Edits to a minibinder against a bacterial nuclease

Target, a bacterial nuclease: MIEQMTFFYSFFTDSKTLIFIVFLFVAFQTSARSDLVDIRVIDGDTVSGTHFGKVIKIRLAEIDAPEMKQNFGIQSKKCLKKIIGNSNSPIIFKLKEKDRYQRSVGWLFSEGKNLNKEMILQGCAWVYDRYAEDQSFFEAQDFAKKNKLGLWKTEDPIKPWIWRRKN

Starting binder: SELEETKLVIAILSAVIPSAAASIAENTDYVKDLGNKDPEMKKTVQDPIAILKIGKAGFEIALIKWQEKLKKLQ

Structure prediction before any mutation:
């Protein structure tokens, strides 16, 4: 006990040693954040990235993007790449749930902006029916439809969950 | 100068302590939001929280000692 206190006292009485320890602590503090880093966009509603030092795959909650083989599917993926790439701030992941296959389902945020909703607002994905708990997603979809943004430039675009059933 | 060096150390400690407190709070809230949704990730986040708390406590002790040193130099 007394030896442990003497040892710690020595570490914190030398200015150079203390400043170095603060530097190491700050570096550790940076890695101990809820940021999603090294993000790779897989498709319009799926990304992978590093979260607390672990690579995870994330399904964006409350949206459904056109499938990669569906009309607008490639454009939906590019839209998500652009939204993430245009972020000048750290991207924060918040988990909604783990699905039955243990995939992480949740939201991405940058500067407090919900990027899942941004996909809807730009007409790059659909609100996923009845599972969207935030009414502002439906308002964003109405805005995109009214302004014929993205996938809404097409008359009668096919819902991804209907497309999957028929293909 | 010893005075300037002491003021620098106090400034650094005065900055890192509230930064550590903010990180602890943010990660603690993240664990609360996780609940039981991802037990493996919850454990992964709890270890950094413990390390941040230990570091913050050490810096708080150091700050008191360096503030005492500053008083003696003035």
């Amino acid at each position: 006990m007394i030896e442990q206190m003497t040892f710690f006292y020595s570490f914190f009485t030398d200015s150079k040693t203390l400043i170095f320890i603060v530097f190491l602590f700050v570096a550790f503090q940076t890695s101990a954040r809820s940021d999603l880093v090294d993000i790779r966009v897989i498709d319009g509603d799926t990304v992978s990235g590093t979260h607390f030092g672990k690579v995870i795959k994330i399904r964006l909650a409350e949206i459904d993007a056109p499938e990669m083989k569906q009309n607008f599917g490639i454009q939906s993926k590019k839209c998500l790449k652009k939204i993430i790439g245009n972020s000048n701030s750290p991207i924060i992941f918040k988990l909604k749930e783990k699905d039955r296959y243990q995939r992480s389902v949740g939201w991405l945020f940058s500067e407090g902006k919900n990027l899942n909703k941004e996909m809807i607002l730009q007409g790059c994905a659909w609100v996923y029916d009845r599972y969207a708990e935030d009414q502002s997603f439906f308002e964003a979809q109405d805005f995109a439809k009214k302004n014929k943004l993205g996938l809404w430039k097409t008359e009668d675009p096919i819902k991804p969950w209907i497309w999957r059933r028929k293909n | 100068s010893e005075l300037e060096e002491t003021k620098l150390v106090i400034a650094i400690l005065s900055a890192v302590i509230p930064s550590a407190a903010a990180s602890i709070a943010e990660n603690t809230d993240y664990v609360k939001d996780l609940g039981n949704k991802d037990p493996e990730m919850k454990k992964t986040v709890q270890d950094p929280i413990a390390i941040l708390k230990i570091g913050k406590a050490g810096f708080e002790i150091a700050l008191i000692k360096w503030q005492e040193k500053l008083k003696k130099l003035q």

All structures and binding outcomes here came from prediction, and none was measured.

Step 1. Three edits were made together in the binder's second helix: p.Thr44Glu, p.Val45Ile and p.Lys65Tyr. The variant ranked better than the start and became the working design. Thr44 had hydrogen-bonded to target Lys54, whereas the longer, negatively charged Glu44 lay against that lysine and formed a salt bridge. Ile45 kept valine's contact with target Phe52. Tyr65 rested on target Thr13, where Lys65 had met target Tyr9. Elsewhere, binder Tyr30 gained a hydrogen bond to the backbone of target Phe93, and binder Met41 left target Phe52. Charge pairing was a plausible contributor, but no single edit could be credited.

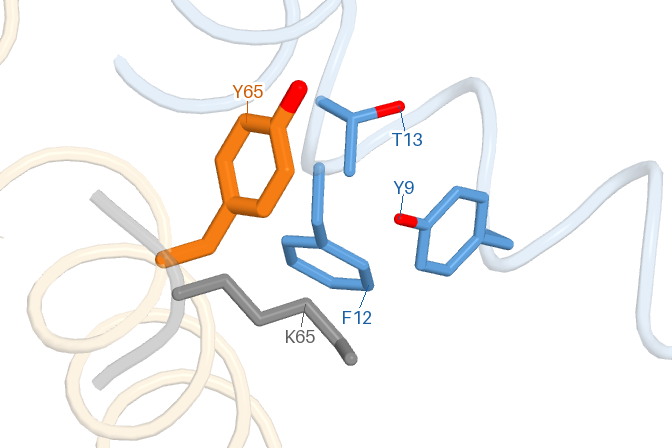
Binder edit p.Lys65Tyr, with the old side chain in gray, the new one in orange, and target Tyr9, Phe12 and Thr13 in blue. The close-ups each come from a single predicted structure, whose polar contacts are dashed; the text counts only contacts that most of the models share.

Step 2. With p.Trp66Tyr, late in the second helix, the ranking stayed about the same, and the edit was not kept. Trp66 had hydrogen-bonded to the backbone of target Phe12 and leaned on target Thr13, Ser15 and Leu18. Tyrosine added hydrogen bonds to target Thr13 and Ser15, and binder Val9 reached target Ile19, but binder Glu5 lost its hold on target Ser15. The gains and losses may have cancelled, or this patch may have mattered little.

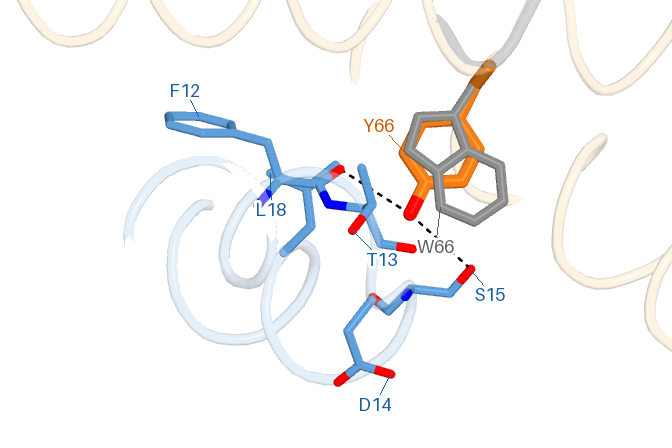
Binder edit p.Trp66Tyr beside target Phe12, Thr13, Asp14, Ser15 and Leu18.

Step 3. The second-helix edit p.Ile45Phe made the modelled interaction far weaker, so Ile45 stayed. Isoleucine had sat against target Phe52. Phenylalanine touched both target Phe52 and His51, while binder Met41 lost its contact with that histidine. A rigid ring may have crowded a site that accommodated valine and isoleucine, although the contacts alone did not explain so large a drop.

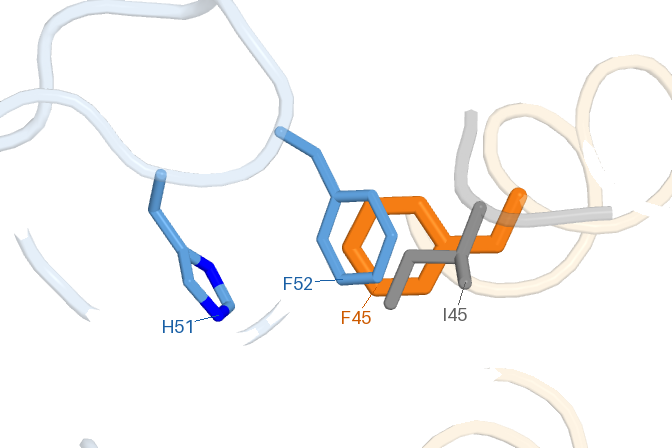
Binder edit p.Ile45Phe with target His51 and Phe52.

Step 4. In the binder's first helix, p.Leu8Phe ranked about level with the working design and was set aside. Leu8 had only grazed target Ile19, and the larger ring settled against it. The pairing suited two nonpolar side chains, but extra contact at what was probably the edge of the interface brought no evident benefit.

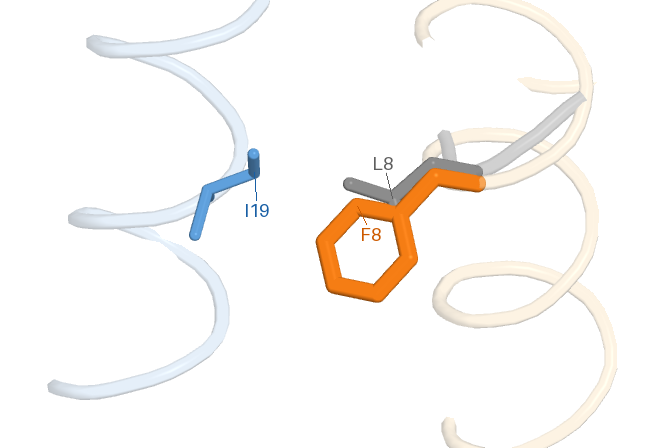
Binder edit p.Leu8Phe next to target Ile19.

Step 5. The edit p.Trp66Asn left the modelled interaction essentially unchanged, and the working design retained Trp66. The small amide only brushed target Phe12 and Leu18, giving up tryptophan's backbone hydrogen bond and broad contact surface. As in step 2, binder Glu5 lost target Ser15 and binder Val9 gained target Ile19. Since tryptophan, tyrosine and asparagine all ranked alike, position 66 appeared to contribute less than its contacts suggested.

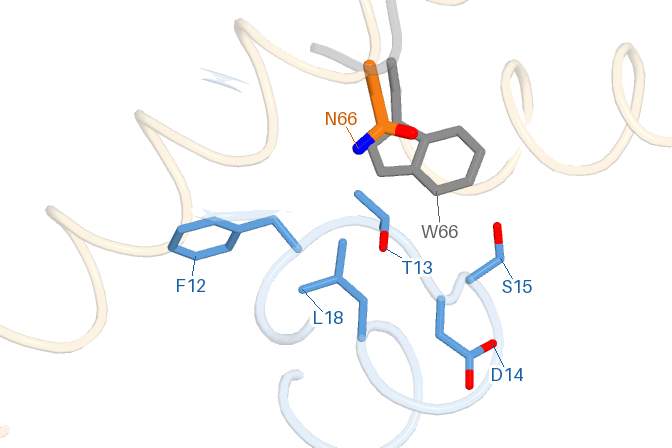
Binder edit p.Trp66Asn near target Phe12, Thr13, Asp14, Ser15 and Leu18.

Step 6. In the loop between the binder's helices, p.Lys37Val ranked worse and was dropped. In the working design, Lys37 had hydrogen-bonded to the backbone of target Leu95. Valine instead nestled against target Leu95 and Glu97, and binder Met41 also met that leucine. The added packing apparently could not replace the hydrogen bond, suggesting that a long, flexible donor suited this stretch of target backbone better than a short, branched hydrocarbon.

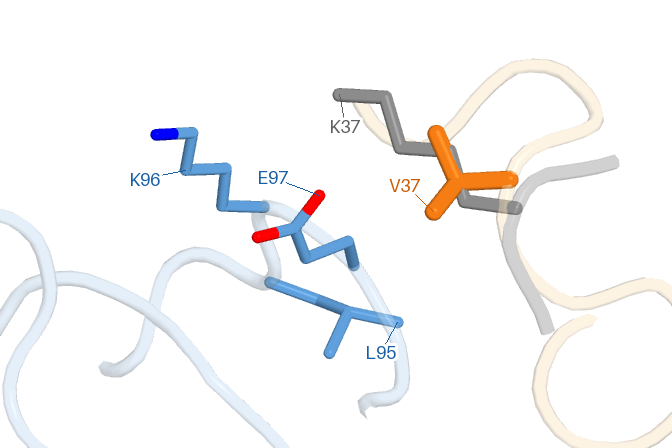
Binder edit p.Lys37Val alongside target Leu95, Lys96 and Glu97.

Step 7. The loop edit p.Lys37Asp was combined with p.Phe59Met and p.Trp66Thr in the second helix. The design ranked far worse, and none of these edits was carried forward. Asp37 lost the backbone hydrogen bond to target Leu95 and only skimmed target Lys96. Phe59 had spanned target Leu18, Ile21, Val22 and Phe25, a hydrophobic helix face, but methionine held only the latter two. Thr66 hardly reached target Leu18. Contacts along the first helix shifted too: binder Glu5 and Leu13 lost partners, while binder Val9 and Val16 gained some. Earlier steps made positions 37 and 59 likelier causes than the tolerant position 66, though the effects were not separated.

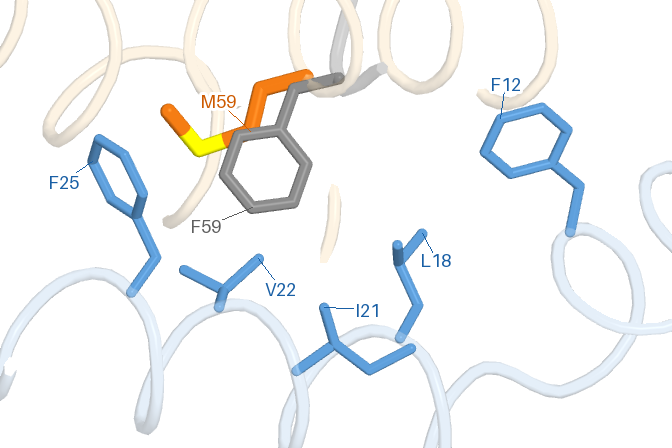
Binder edit p.Phe59Met among target Phe12, Leu18, Ile21, Val22 and Phe25.

Step 8. The first-helix edit p.Asp33Arg came with p.Leu52Ile and p.Lys56Asp in the second helix. The modelled interaction got weaker, and the working design stood. Arg33 lost aspartate's faint contact with target Lys94, and position 56 remained at the fringe of target Phe25. Ile52 kept target Phe25 and Phe28 but lost target Gln29, as did binder Ser23. Binder Glu26 replaced binder Tyr30 in lying against target Ser34. Looser contact around the target glutamine may have contributed, but so may either charge reversal.

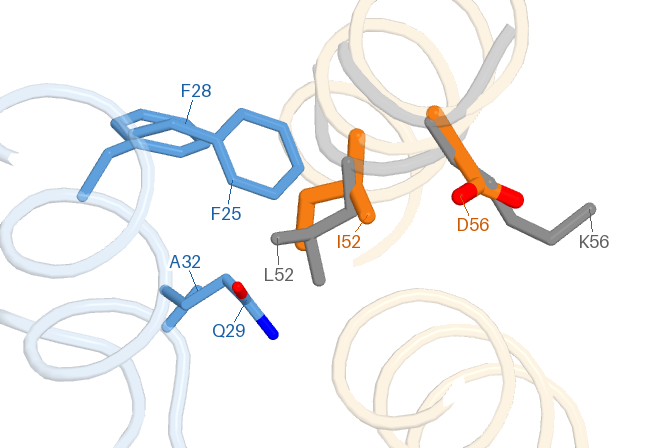
Binder edits p.Leu52Ile and p.Lys56Asp with target Phe25, Phe28, Gln29 and Ala32.

Step 9. After p.Ser23Asp in the first helix, the design ranked worse, so serine remained. Ser23 had both hydrogen-bonded to target Gln29 and fitted closely against it. Aspartate preserved the bond without the close fit, and binder Leu52 also slipped off that glutamine. One possible cost was partly burying a negative charge with no salt bridge to compensate.

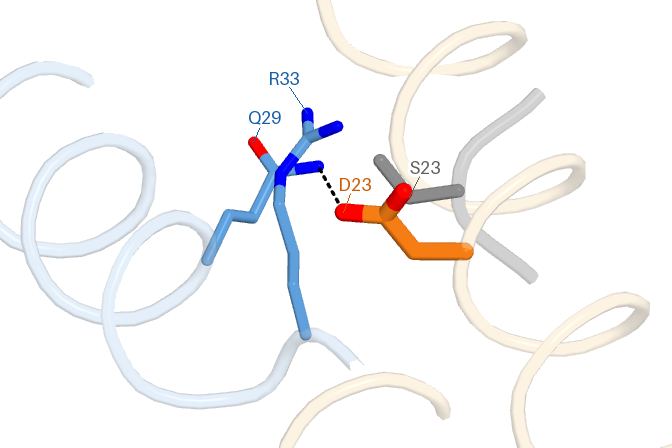
Binder edit p.Ser23Asp beside target Gln29 and Arg33.

Step 10. One helical turn further on, p.Asn27Arg made no appreciable difference to the ranking and was not adopted. Arginine reproduced asparagine's hydrogen bond to the backbone of target Ala32 and its contact with target Phe52, so either donor seemed adequate. Binder Ser23 lost its hydrogen bond to target Gln29, and binder Tyr30 and Met41 drew away from target Ser34 and His51, respectively, without a clear net penalty.

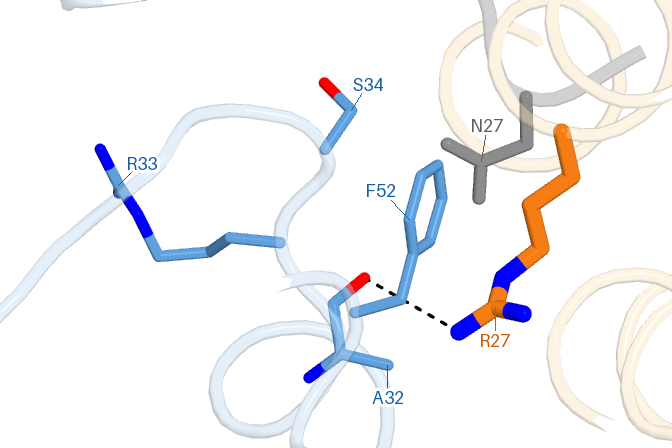
Binder edit p.Asn27Arg near target Ala32, Arg33, Ser34 and Phe52.

Step 11. With p.Pro48Met in the second helix, the modelled interaction got stronger, and the edit entered the working design. Pro48 had been touching only target Phe28. Methionine extended across target Phe28, Ala32 and Phe52, linking the target helix to a neighbouring loop. Its flexible, nonpolar chain probably filled space that proline could not, and removing a proline may also have favored the binder's helix. The gain came although binder Ser23 and Leu52 eased away from target Gln29, and binder Met41 from target His51.

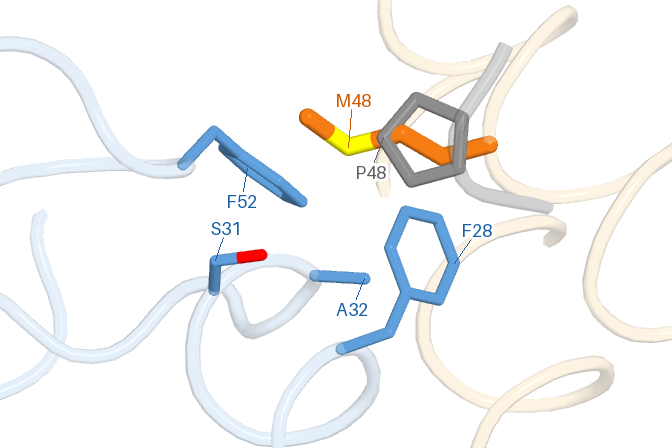
Binder edit p.Pro48Met with target Phe28, Ser31, Ala32 and Phe52.

Step 12. The nearby edit p.Ile51Val ranked about the same as the new working design, which kept isoleucine. Both side chains rested on target Phe28, and no other contact changed. Isoleucine's extra carbon therefore seemed unnecessary for meeting this ring.

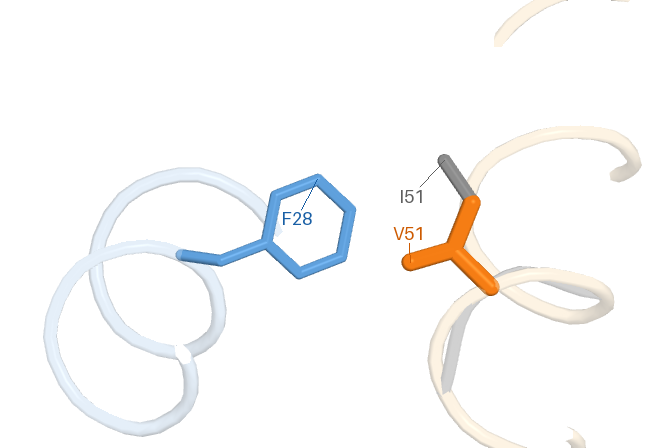
Binder edit p.Ile51Val next to target Phe28.

Step 13. At the end of the first helix, p.Leu34Glu weakened the modelled interaction and was discarded. Leu34 had made a hydrophobic contact with target Leu95. Glutamate made only glancing contact with target Lys94 and Leu95 and formed no salt bridge with the lysine. The loss of the leucine pairing was the simplest explanation.

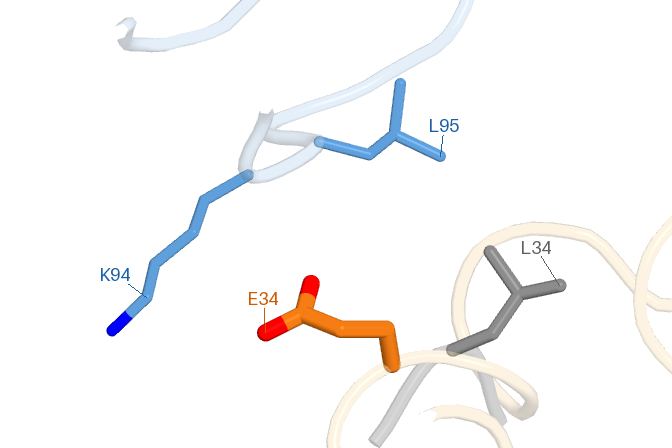
Binder edit p.Leu34Glu beside target Lys94 and Leu95.

Step 14. The ranking held roughly steady under p.Leu13Tyr, in the first helix, and Leu13 was retained. Tyrosine preserved leucine's contact with target Leu18, hydrogen-bonded to its backbone and reached target Val22. However, binder Phe59 and Ala62 lost target Leu18, so the ring may merely have taken over surface already covered by its neighbours. Binder Glu26 also moved away from the like-charged target Asp35.

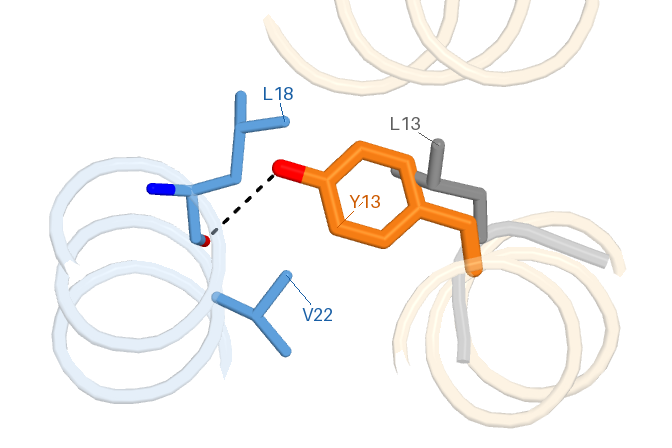
Binder edit p.Leu13Tyr with target Leu18 and Val22.

Step 15. The charge reversal p.Asp33Lys, late in the first helix, left the modelled interaction about as strong as before and was not kept. Asp33 had scarcely met target Lys94, and lysine found no lasting partner. Binder Met41 regained target His51, and binder Glu26 again parted from target Asp35. The charge at position 33 seemed to matter little.

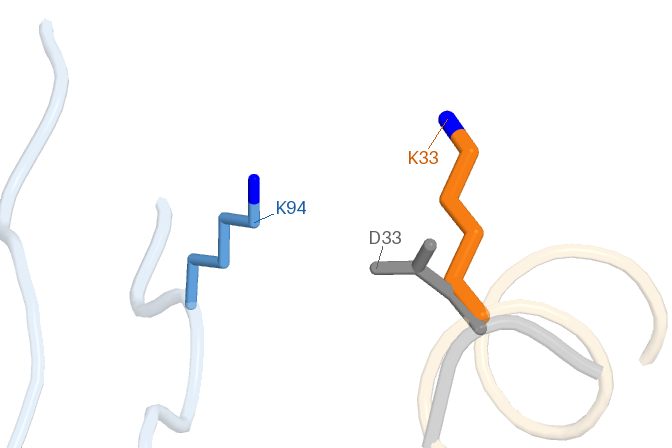
Binder edit p.Asp33Lys near target Lys94.

Step 16. The edit p.Leu34Ala ranked worse, leaving leucine in the working design. Alanine's methyl group could do little more than graze target Leu95. Binder Lys37 gained contact with target Lys96, and binder Glu26 left target Asp35, but these shifts did not make up the difference. Taken with step 13, this pointed to a need for nonpolar bulk at position 34, since a penalty appeared even without an added charge.

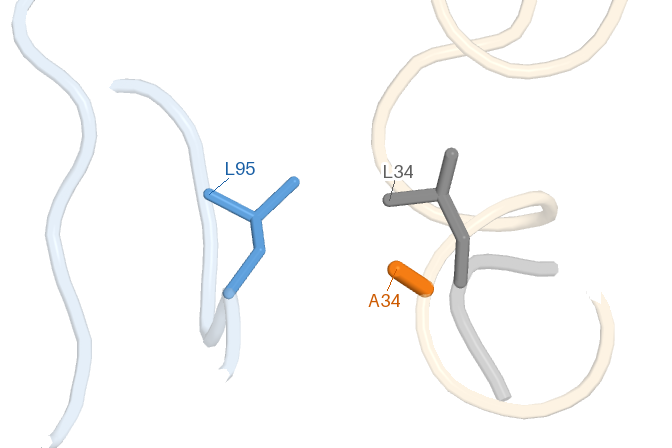
Binder edit p.Leu34Ala next to target Leu95.

Step 17. With p.Ser23Thr, the design ranked much as before, and the edit was set aside. Threonine kept serine's hydrogen bond to target Gln29 and fitted more closely against it. Binder Leu52 regained that glutamine and binder Asp33 settled on target Lys94, while binder Glu26 lost both its hydrogen bond to target Ser34 and its proximity to target Asp35. The two short hydroxyl side chains appeared to do the same job.

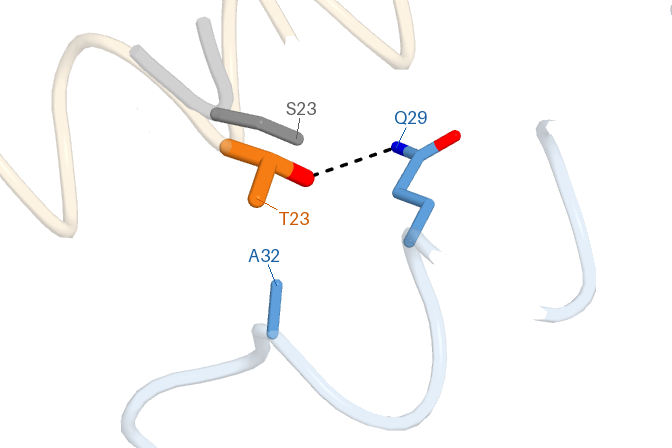
Binder edit p.Ser23Thr beside target Gln29 and Ala32.

Step 18. At the same position, p.Ser23Gln ranked better and joined the working design. Glutamine retained the hydrogen bond to target Gln29, lay against that residue, and added hydrogen bonds to the backbone of target Gln29 and Ala32. Binder Ser19 lost its backbone hydrogen bond to target Gln29, and binder Glu26 withdrew from target Ser34 and Asp35. That withdrawal had also accompanied threonine, so it was unlikely to explain the gain. More probably, the long, neutral amide reached backbone groups beyond serine and threonine without bringing aspartate's charge.

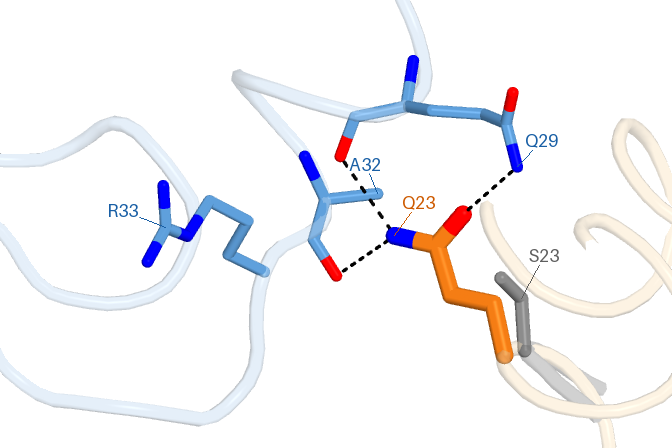
Binder edit p.Ser23Gln with target Gln29, Ala32 and Arg33.

The working design after step 18 was the best overall. It carried p.Ser23Gln, p.Thr44Glu, p.Val45Ile, p.Pro48Met and p.Lys65Tyr, ranked far better than the start, and had a confidently predicted interface.

Final binder: SELEETKLVIAILSAVIPSAAAQIAENTDYVKDLGNKDPEMKKEIQDMIAILKIGKAGFEIALIYWQEKLKKLQ

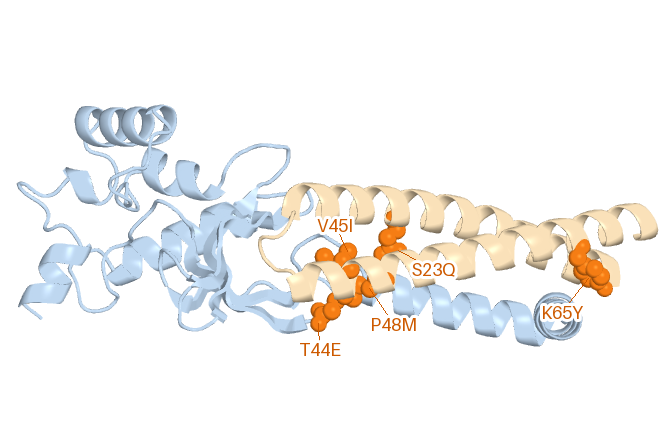
The whole final complex, with the target in pale blue, the binder in pale orange and side chains that differ from the start as orange spheres.

Overall, the predictions favored nonpolar cover for the target helix from Leu18 to Ala32 and for target Phe52 and Leu95, together with hydrogen bonds to the target backbone. Single edits gave the clearest support to a long, neutral amide at binder position 23, a leucine-sized hydrophobe at 34, a long donor such as lysine at 37, a moderately sized aliphatic side chain at 45, and a flexible hydrophobe at 48. An acid at binder position 44, facing target Lys54, and an aromatic ring at 59 were supported only by combined edits, as were binder Leu52 and Tyr65.

Binder positions 8, 13, 27, 33, 51 and 66 tolerated the single edits tried, and added contacts there did not improve the ranking. What the predictions favored avoiding was aspartate at 23, a small or acidic residue at 34, a short side chain at 37 and a bulky aromatic ring at 45.